The binder covers a surface of the tRNA threonylcarbamoyladenosine biosynthesis protein TsaE, from the Patescibacteria group, that runs from an exposed loop across a strand to a neighbouring helical region. The starting design is a 71-residue minibinder that meets this surface with its second and third helices. All structures and binding outcomes described here are computational estimates, and none has been measured.

Target sequence: MKKILNSPIETEEFGWEFAQTLKTRQDTATIVALEGNLGSGKTTFVQAVAKALGVKEHLTSPTFVIMKPYELHDQLFKRLIHVDAYRLKHGEELTRLAWPRYANDPGNIIFIEWPEHVADILPADAKKIALTFIDEHTRGIEL

Starting binder sequence: MSKPEVYMKIAEYLVDEAGDDVSLSELFDIAEEFLEEIAEYLDPEDIFELTIAFFERAFRKLREREEARRR

A model of the two together, with the target as the first chain:
Amino acid sequence: MKKILNSPIETEEFGWEFAQTLKTRQDTATIVALEGNLGSGKTTFVQAVAKALGVKEHLTSPTFVIMKPYELHDQLFKRLIHVDAYRLKHGEELTRLAWPRYANDPGNIIFIEWPEHVADILPADAKKIALTFIDEHTRGIEL
Amino acid sequence: MSKPEVYMKIAEYLVDEAGDDVSLSELFDIAEEFLEEIAEYLDPEDIFELTIAFFERAFRKLREREEARRR
């Protein structure tokens, strides 16, 4: 499925719609892999979904801490984990940051920016979303 | 003092100075800002090891909070 998001409002609306499709898994976290170059709207999309899941804090990409948890309340998931793998070279680095603890908890929804840098530890059935920069106000999104 | 011991002391300082009332995401924001400020003074490997130490201390604080809530 391909869509064009013509404004920040459309990104928020799509983030809300995407949040409604999410389901918990039995034994492992739900993982959403966000592909796209710098400026393609990956963090903005995570912000939109996080807002739909009740996150009140302003969400920014966790460039240095790599994995940043947000507690959720009265939601299907107990935590949203925002991962920025930009500075990583392979998945063993996430393992050293306690990735298995988050990935093996079905209460977690995990969004990973730059998933290609840690592809070796991602499950084959991770949800894949590709974002593209079209122009200042417009992004493409492919599911 | 070894590098791992120094990194754990720094992580303890960051987590303890944040106090007991900060949310988990706020605690990680404090660490993010600190790591960003010092990134130009340390090799990437050292920054990563400090981040690991921070995770270890932060998870200990989370466990302590969960135990306190059961009482």

At the outset, binder helix 2 lies along the target loop at Pro62 to Val65 and the strand at Lys68 to Tyr70. Helix 3 faces the target's Glu93, Arg96, Leu97, Arg101 and Tyr102. Each mutant is compared with the parent sequence, meaning the best design up to that point, and every replacement is in the binder.

For Glu32Thr + Leu35Arg, predicted binding worsens greatly. In the parent, these helix 2 residues both touch the target's Phe64, and Glu32 also hydrogen bonds to the backbone of Thr63, Phe64 and Val65. The mutant cannot be placed reliably on the target. Threonine may be too short to reach that backbone, and arginine may suit the aromatic ring less well than leucine, but the two effects cannot be separated.

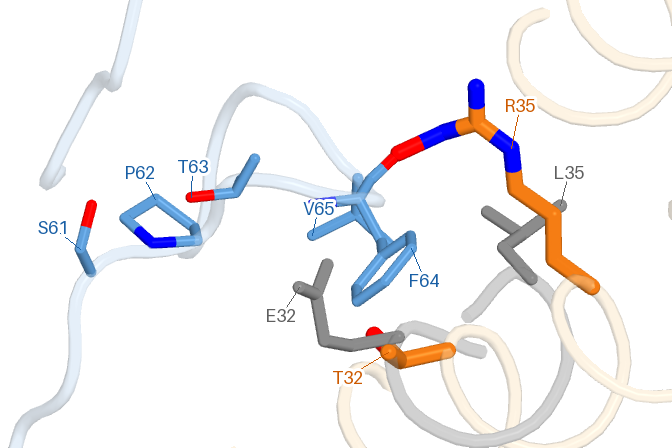
Glu32Thr + Leu35Arg beside target residues Ser61 to Val65, with old side chains in gray, new ones in orange and target residues in blue. In every panel, a dashed line is a polar contact in that particular model; the discussion ignores those that don't recur across predictions.

Given Phe48Arg, the mutant is expected to bind far more weakly than the parent sequence. Phe48, in helix 3, rests against the target's Glu93, Arg96 and Leu97. Arginine forms a salt bridge with Glu93, but gives up that packing and brings a positive charge close to Arg96. The ion pair apparently cannot make up for these costs.

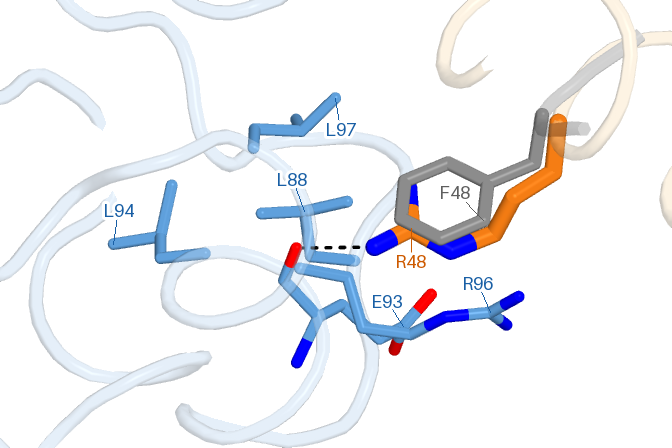
Phe48Arg with target residues Glu93, Arg96 and Leu97.

The sequence containing Phe59Trp is predicted to bind about as tightly as the parent. Farther along helix 3, Phe59 contacts the target's Ala98, Arg101 and Tyr102. Tryptophan keeps Arg101 and Tyr102 but loses Ala98, while binder Glu32 no longer packs against Thr63. The site seems to accept a larger ring without rewarding it.

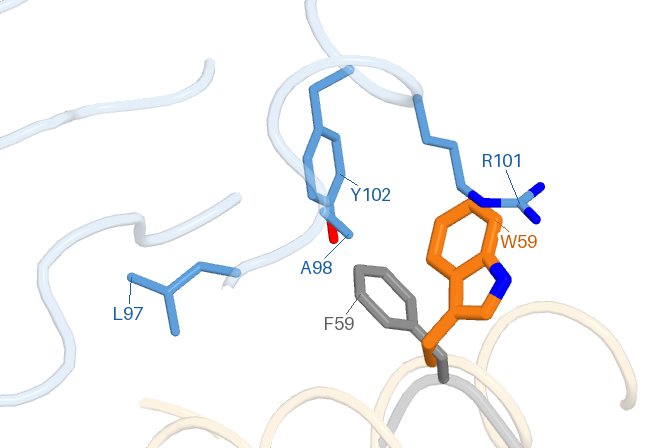
Phe59Trp with target residues Ala98, Arg101 and Tyr102.

With Glu36His, computed binding holds roughly steady. Both side chains lie against the target's Phe64 from helix 2, which suggests that this contact does not need a negative charge.

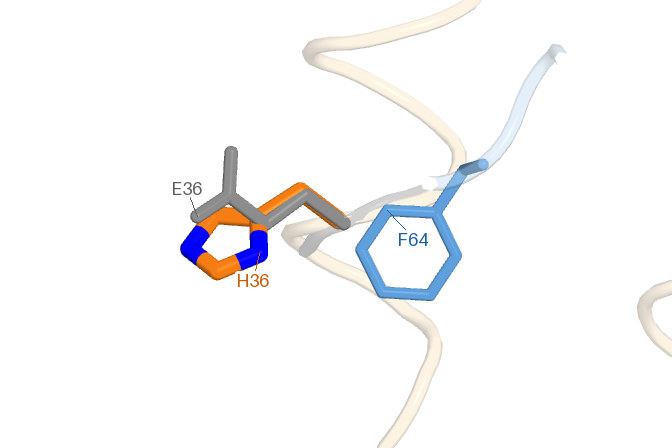
Glu36His beside target Phe64.

Given Phe28Met, the mutant is expected to roughly equal the parent in binding. Phe28, in helix 2, covers the target's Val65, Lys68 and Pro69. Methionine retains Val65 and Lys68, so a flexible nonpolar chain appears to be an adequate substitute. Elsewhere, binder Ser25 loses contact with Tyr70, and binder Arg63 is no longer near the similarly charged Arg101 of the target.

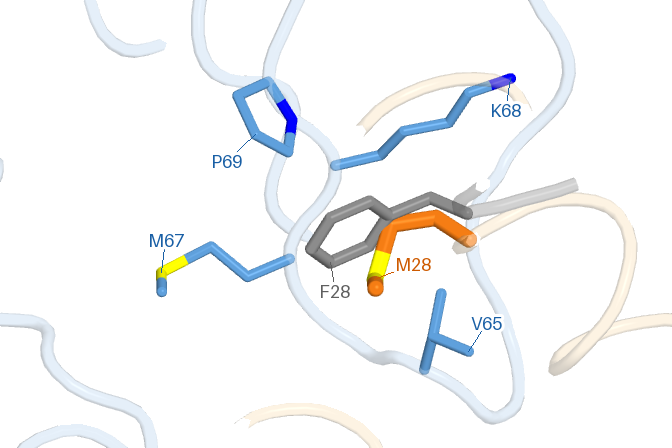
Phe28Met with target residues Val65, Lys68 and Pro69.

The sequence containing Phe28Tyr is predicted to bind more loosely. Tyrosine keeps the contacts of phenylalanine and also reaches the target's Met67, so lost packing does not explain the result. Since methionine is tolerated, one possibility is that the added hydroxyl is unwelcome in these largely nonpolar surroundings.

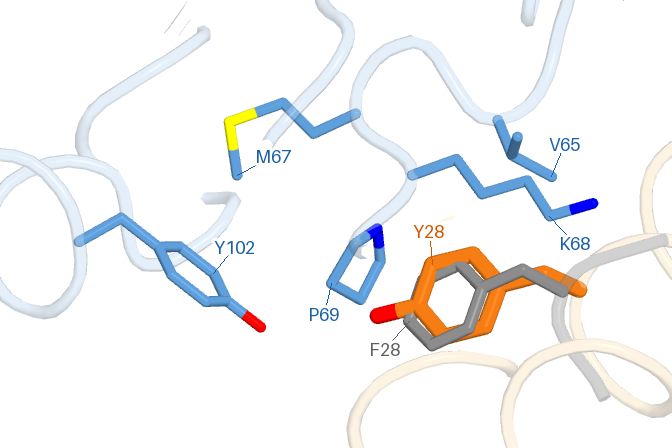
Phe28Tyr with target residues Val65, Met67, Lys68 and Pro69.

For Thr51Asp + Ile52Thr, in helix 3, modelled binding worsens. Aspartate meets the target's Val65 and Leu97 as Thr51 does, while the new Thr52 only grazes Arg96, against which isoleucine rests. The salt bridge to Arg96 passes from binder Glu49 to Glu45. A carboxylate between nonpolar side chains is a plausible liability, although this pair does not isolate it.

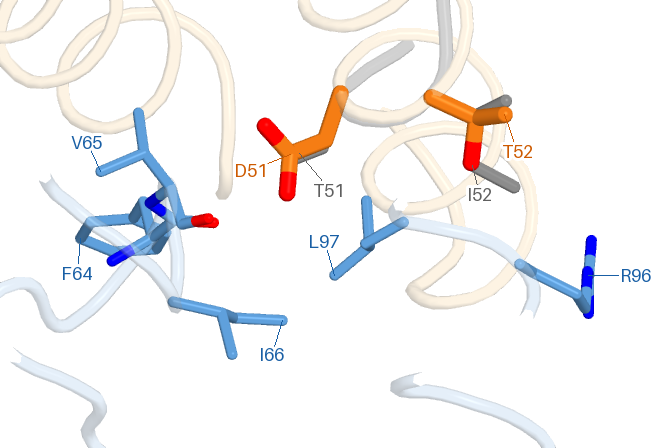
Thr51Asp + Ile52Thr with target residues Val65, Arg96 and Leu97.

Given Glu32Arg + Glu49Arg, the mutant is expected to fall far short of the parent in binding, and no dependable bound arrangement emerges. In the parent, Glu32 hydrogen bonds to the target loop's backbone and Glu49 pairs with the target's Arg96. Arginine cannot accept hydrogen bonds as a carboxylate does, and at position 49 it would face another positive charge. Either reversal could be responsible.

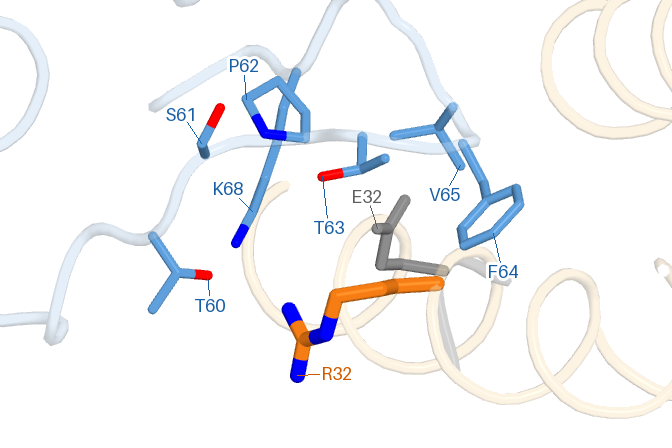
Glu32Arg near target residues Pro62 to Val65, with the mutant laid onto the earlier design's pose.

The sequence containing Ile52Ser is predicted to bind with essentially unchanged tightness. Serine only brushes the target's Arg96 and Leu97, so the packing of isoleucine against Arg96 seems dispensable. This points indirectly to Thr51Asp as the costlier member of the earlier pair.

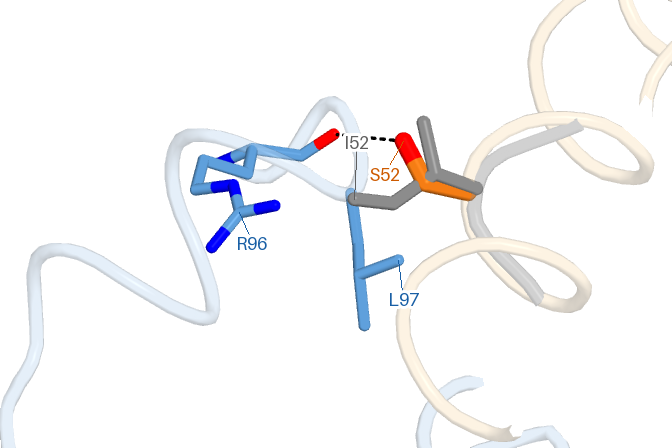
Ile52Ser with target residues Arg96 and Leu97.

With Leu35Val, predicted binding weakens. Valine still touches the target's Phe64, but binder Glu32 loses its packing against Thr63 and binder Phe59 loses Arg101. The shorter, β-branched side chain, which is also less suited to a helix, may seat the binder differently.

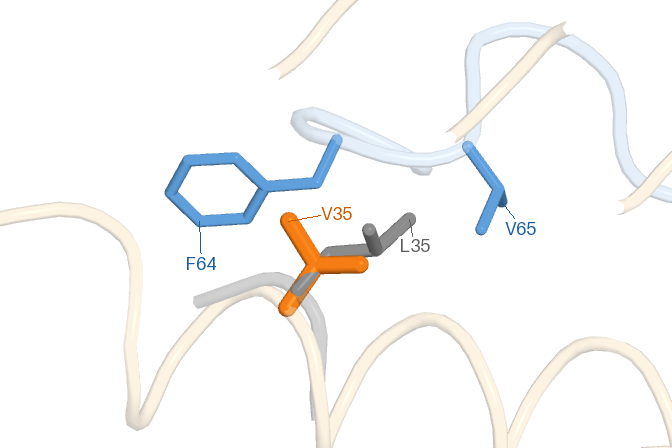
Leu35Val with target residues Phe64 and Val65.

Given Asp29Ser, the mutant is expected to surpass the parent in binding. At this helix 2 position, a salt bridge to the target's Lys68 becomes a hydrogen bond, and binder Glu32 gains packing against Val65. A small neutral side chain may satisfy the lysine at a lower cost in shed water, or let the helix settle closer to the loop. This mutant becomes the parent sequence.

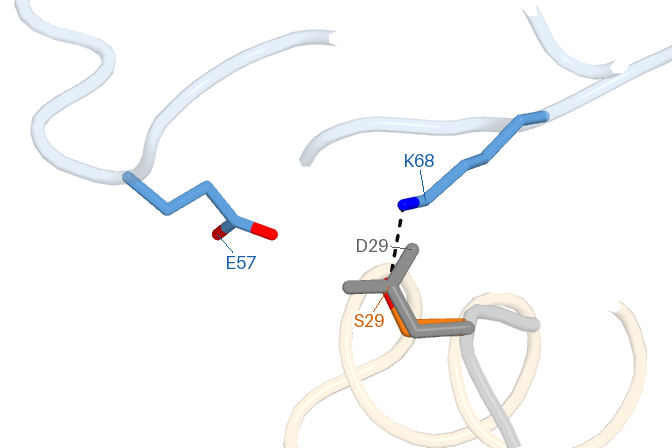
Asp29Ser with target residues Glu57 and Lys68.

The sequence containing Ser25Gly + Ala31Val is predicted to bind much more loosely. Ser25, in helix 2, hydrogen bonds to the target's Glu57 and lies against Tyr70, whereas glycine makes only glancing contacts. Binder Ser23 picks up a hydrogen bond to Glu57. Val31 meets the target's Val65 more fully than alanine does, but binder Glu32 loses its packing there. Both a loosened helix and crowding at Val65 are possible causes.

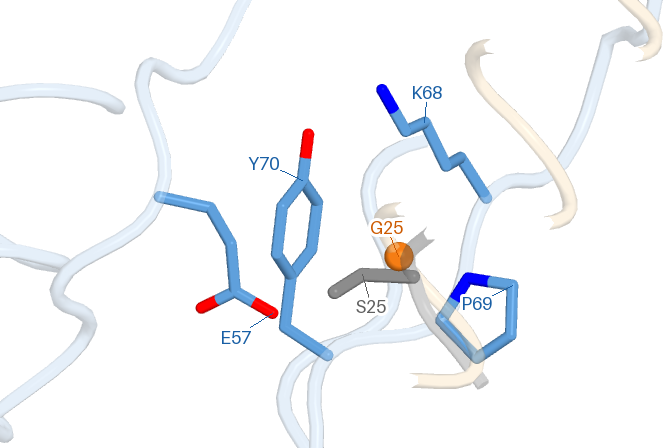
Ser25Gly with target residues Glu57, Lys68, Pro69 and Tyr70.

For Leu24Glu, computed binding improves. In the current parent, Leu24 touches the target's Pro69 and Glu71 from the start of helix 2. Glutamate keeps those contacts, adds a salt bridge to Arg79 and makes a hydrogen bond involving backbone with Glu71. Binder Ser25 also gains a backbone-to-backbone hydrogen bond with Pro69, and binder Phe55 reaches Val65. These gains appear to outweigh the nearby negative charge of Glu71, and Glu24 joins Ser29 in the parent sequence.

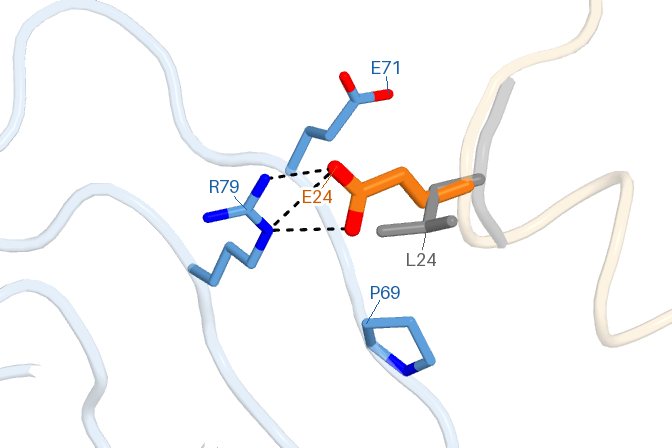
Leu24Glu with target residues Pro69, Glu71 and Arg79.

Given Ile52Leu, the mutant is expected to bind about as well as the parent. Both isomers contact the target's Arg96 and Leu97 in this background. Binder Phe48 gains Ile66, while binder Thr51 trades packing against Leu97 for a hydrogen bond to the Phe64 backbone. As with serine, position 52 appears permissive, and isoleucine is retained.

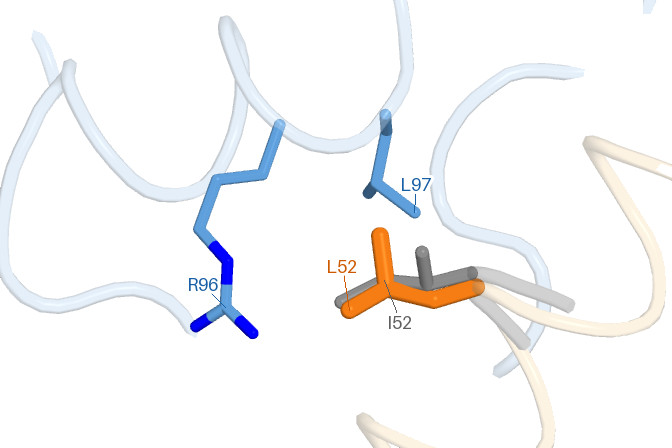
Ile52Leu with target residues Arg96 and Leu97.

The sequence containing Pro44Asp is predicted to bind with much the same tightness. Pro44, early in helix 3, has no consistent target contact, whereas aspartate forms a salt bridge with the target's Arg87. Water may compete well for such a peripheral pair, and the replacement is not kept.

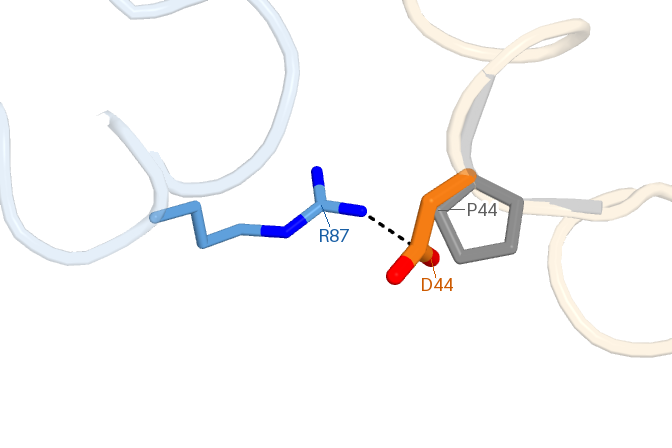
Pro44Asp beside target Arg87.

With Glu17Arg + Arg63Asp, modelled binding strengthens. Position 17, in helix 1, makes no lasting target contact with either residue. Arg63, in helix 3, has none in the current parent, but aspartate forms a salt bridge with the target's Arg101. That pairing is the likelier source of the gain, though neither replacement is tested alone. Both enter the parent sequence.

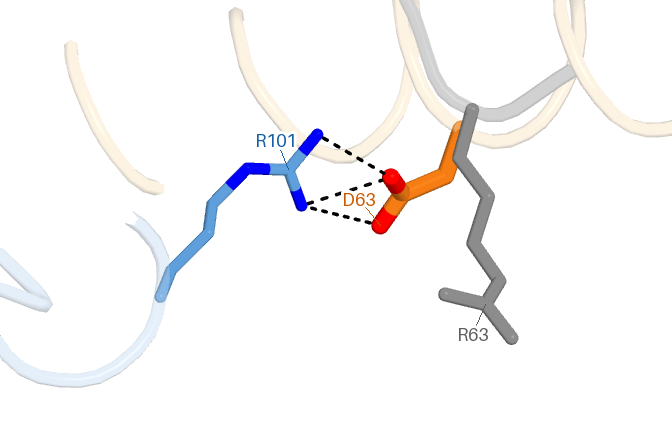
Arg63Asp beside target Arg101.

Given Phe48Lys + Phe55Trp, the mutant is expected to bind less well than the parent. Lysine, like arginine before it, exchanges the packing of Phe48 for a salt bridge to the target's Glu93. Phe55, in helix 3, contacts Val65, Met67 and Leu97; tryptophan keeps the latter two, reaches Ala98 and Tyr102, and hydrogen bonds to the Val65 backbone. The Phe48Arg result casts suspicion on the lysine, leaving the effect of tryptophan unresolved.

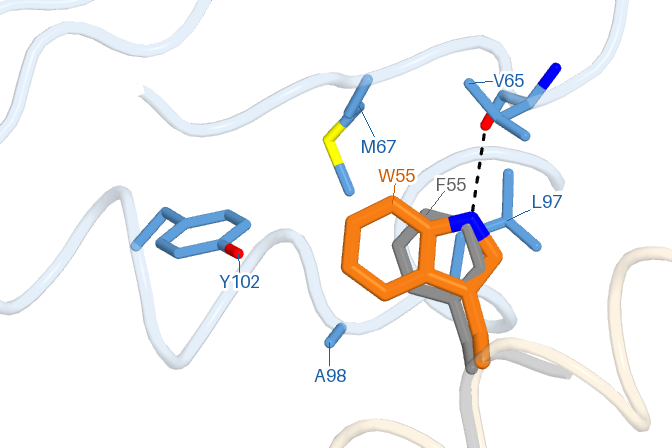
Phe55Trp with target residues Val65, Met67, Leu97, Ala98 and Tyr102.

The sequence containing Glu24Leu is predicted to bind more loosely. Restoring leucine preserves contact with the target's Pro69 and Glu71, but removes the salt bridge to Arg79 and the hydrogen bond to Glu71. Binder Phe48 gains Ile66, evidently without compensating. The reversal supports the value of glutamate here in a second background.

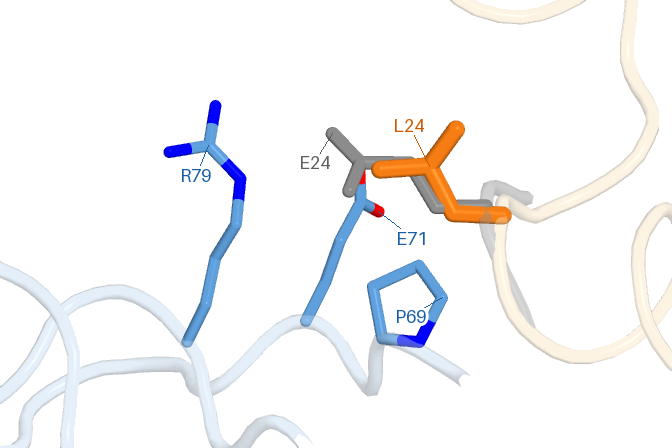
Glu24Leu with target residues Pro69, Glu71 and Arg79.

For Glu36Ile + Phe59Glu, predicted binding declines. Isoleucine maintains contact with the target's Phe64, which binder Ile47 now also touches. Glu59 forms a salt bridge with Arg101 in place of the ring's packing against Ala98, Arg101 and Tyr102, and binder Glu24 loses its hydrogen bond to Glu71. Because position 36 tolerates histidine and position 59 tolerates another aromatic, loss of the ring is a reasonable but unproven explanation.

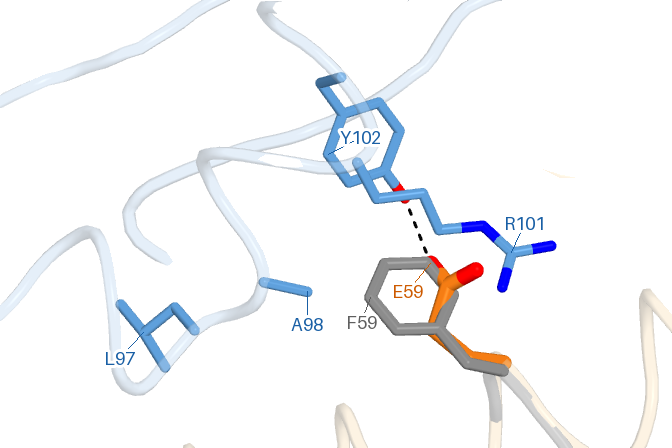
Phe59Glu with target residues Ala98, Arg101 and Tyr102.

The best design overall carries Glu17Arg + Leu24Glu + Asp29Ser + Arg63Asp. It is predicted to bind far better than the starting design, and its interface is modelled with confidence.

Final binder sequence: MSKPEVYMKIAEYLVDRAGDDVSESELFSIAEEFLEEIAEYLDPEDIFELTIAFFERAFRKLDEREEARRR

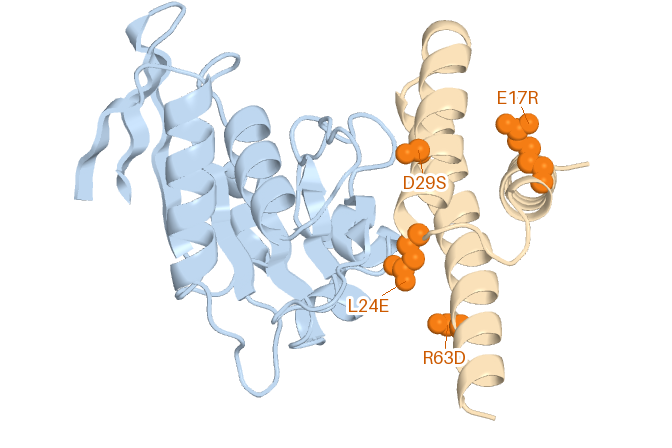
The whole final complex, with the target in pale blue, the binder in pale orange and side chains that differ from the start as orange spheres.

On this target, the predictions favor a largely nonpolar centre bordered by well-placed polar groups. Binder helix 2 does best with phenylalanine or methionine at position 28, over the target's Val65 and Lys68, and with leucine at 35 against Phe64. Helix 3 contributes Phe48 and Phe55 around the target's Leu97, and an aromatic residue at 59 against Arg101 and Tyr102. Glu32, which hydrogen bonds to the target loop's backbone, appears worth preserving, as do Ser25 beside Glu57 and Glu49 beside Arg96, although each is replaced only as part of a pair.

Around this centre, the predictions favor glutamate at binder position 24 facing the target's Arg79, serine at 29 facing Lys68 and, probably, aspartate at 63 facing Arg101. Positions 36, 44 and 52 tolerate the single replacements tried. The models disfavor a positive charge at 48, tyrosine at 28 and valine at 35, and less certainly acids at 51 or 59 and the combination of glycine at 25 with valine at 31. A new salt bridge accompanies stronger predicted binding only where existing packing is preserved, and does not guarantee it even then.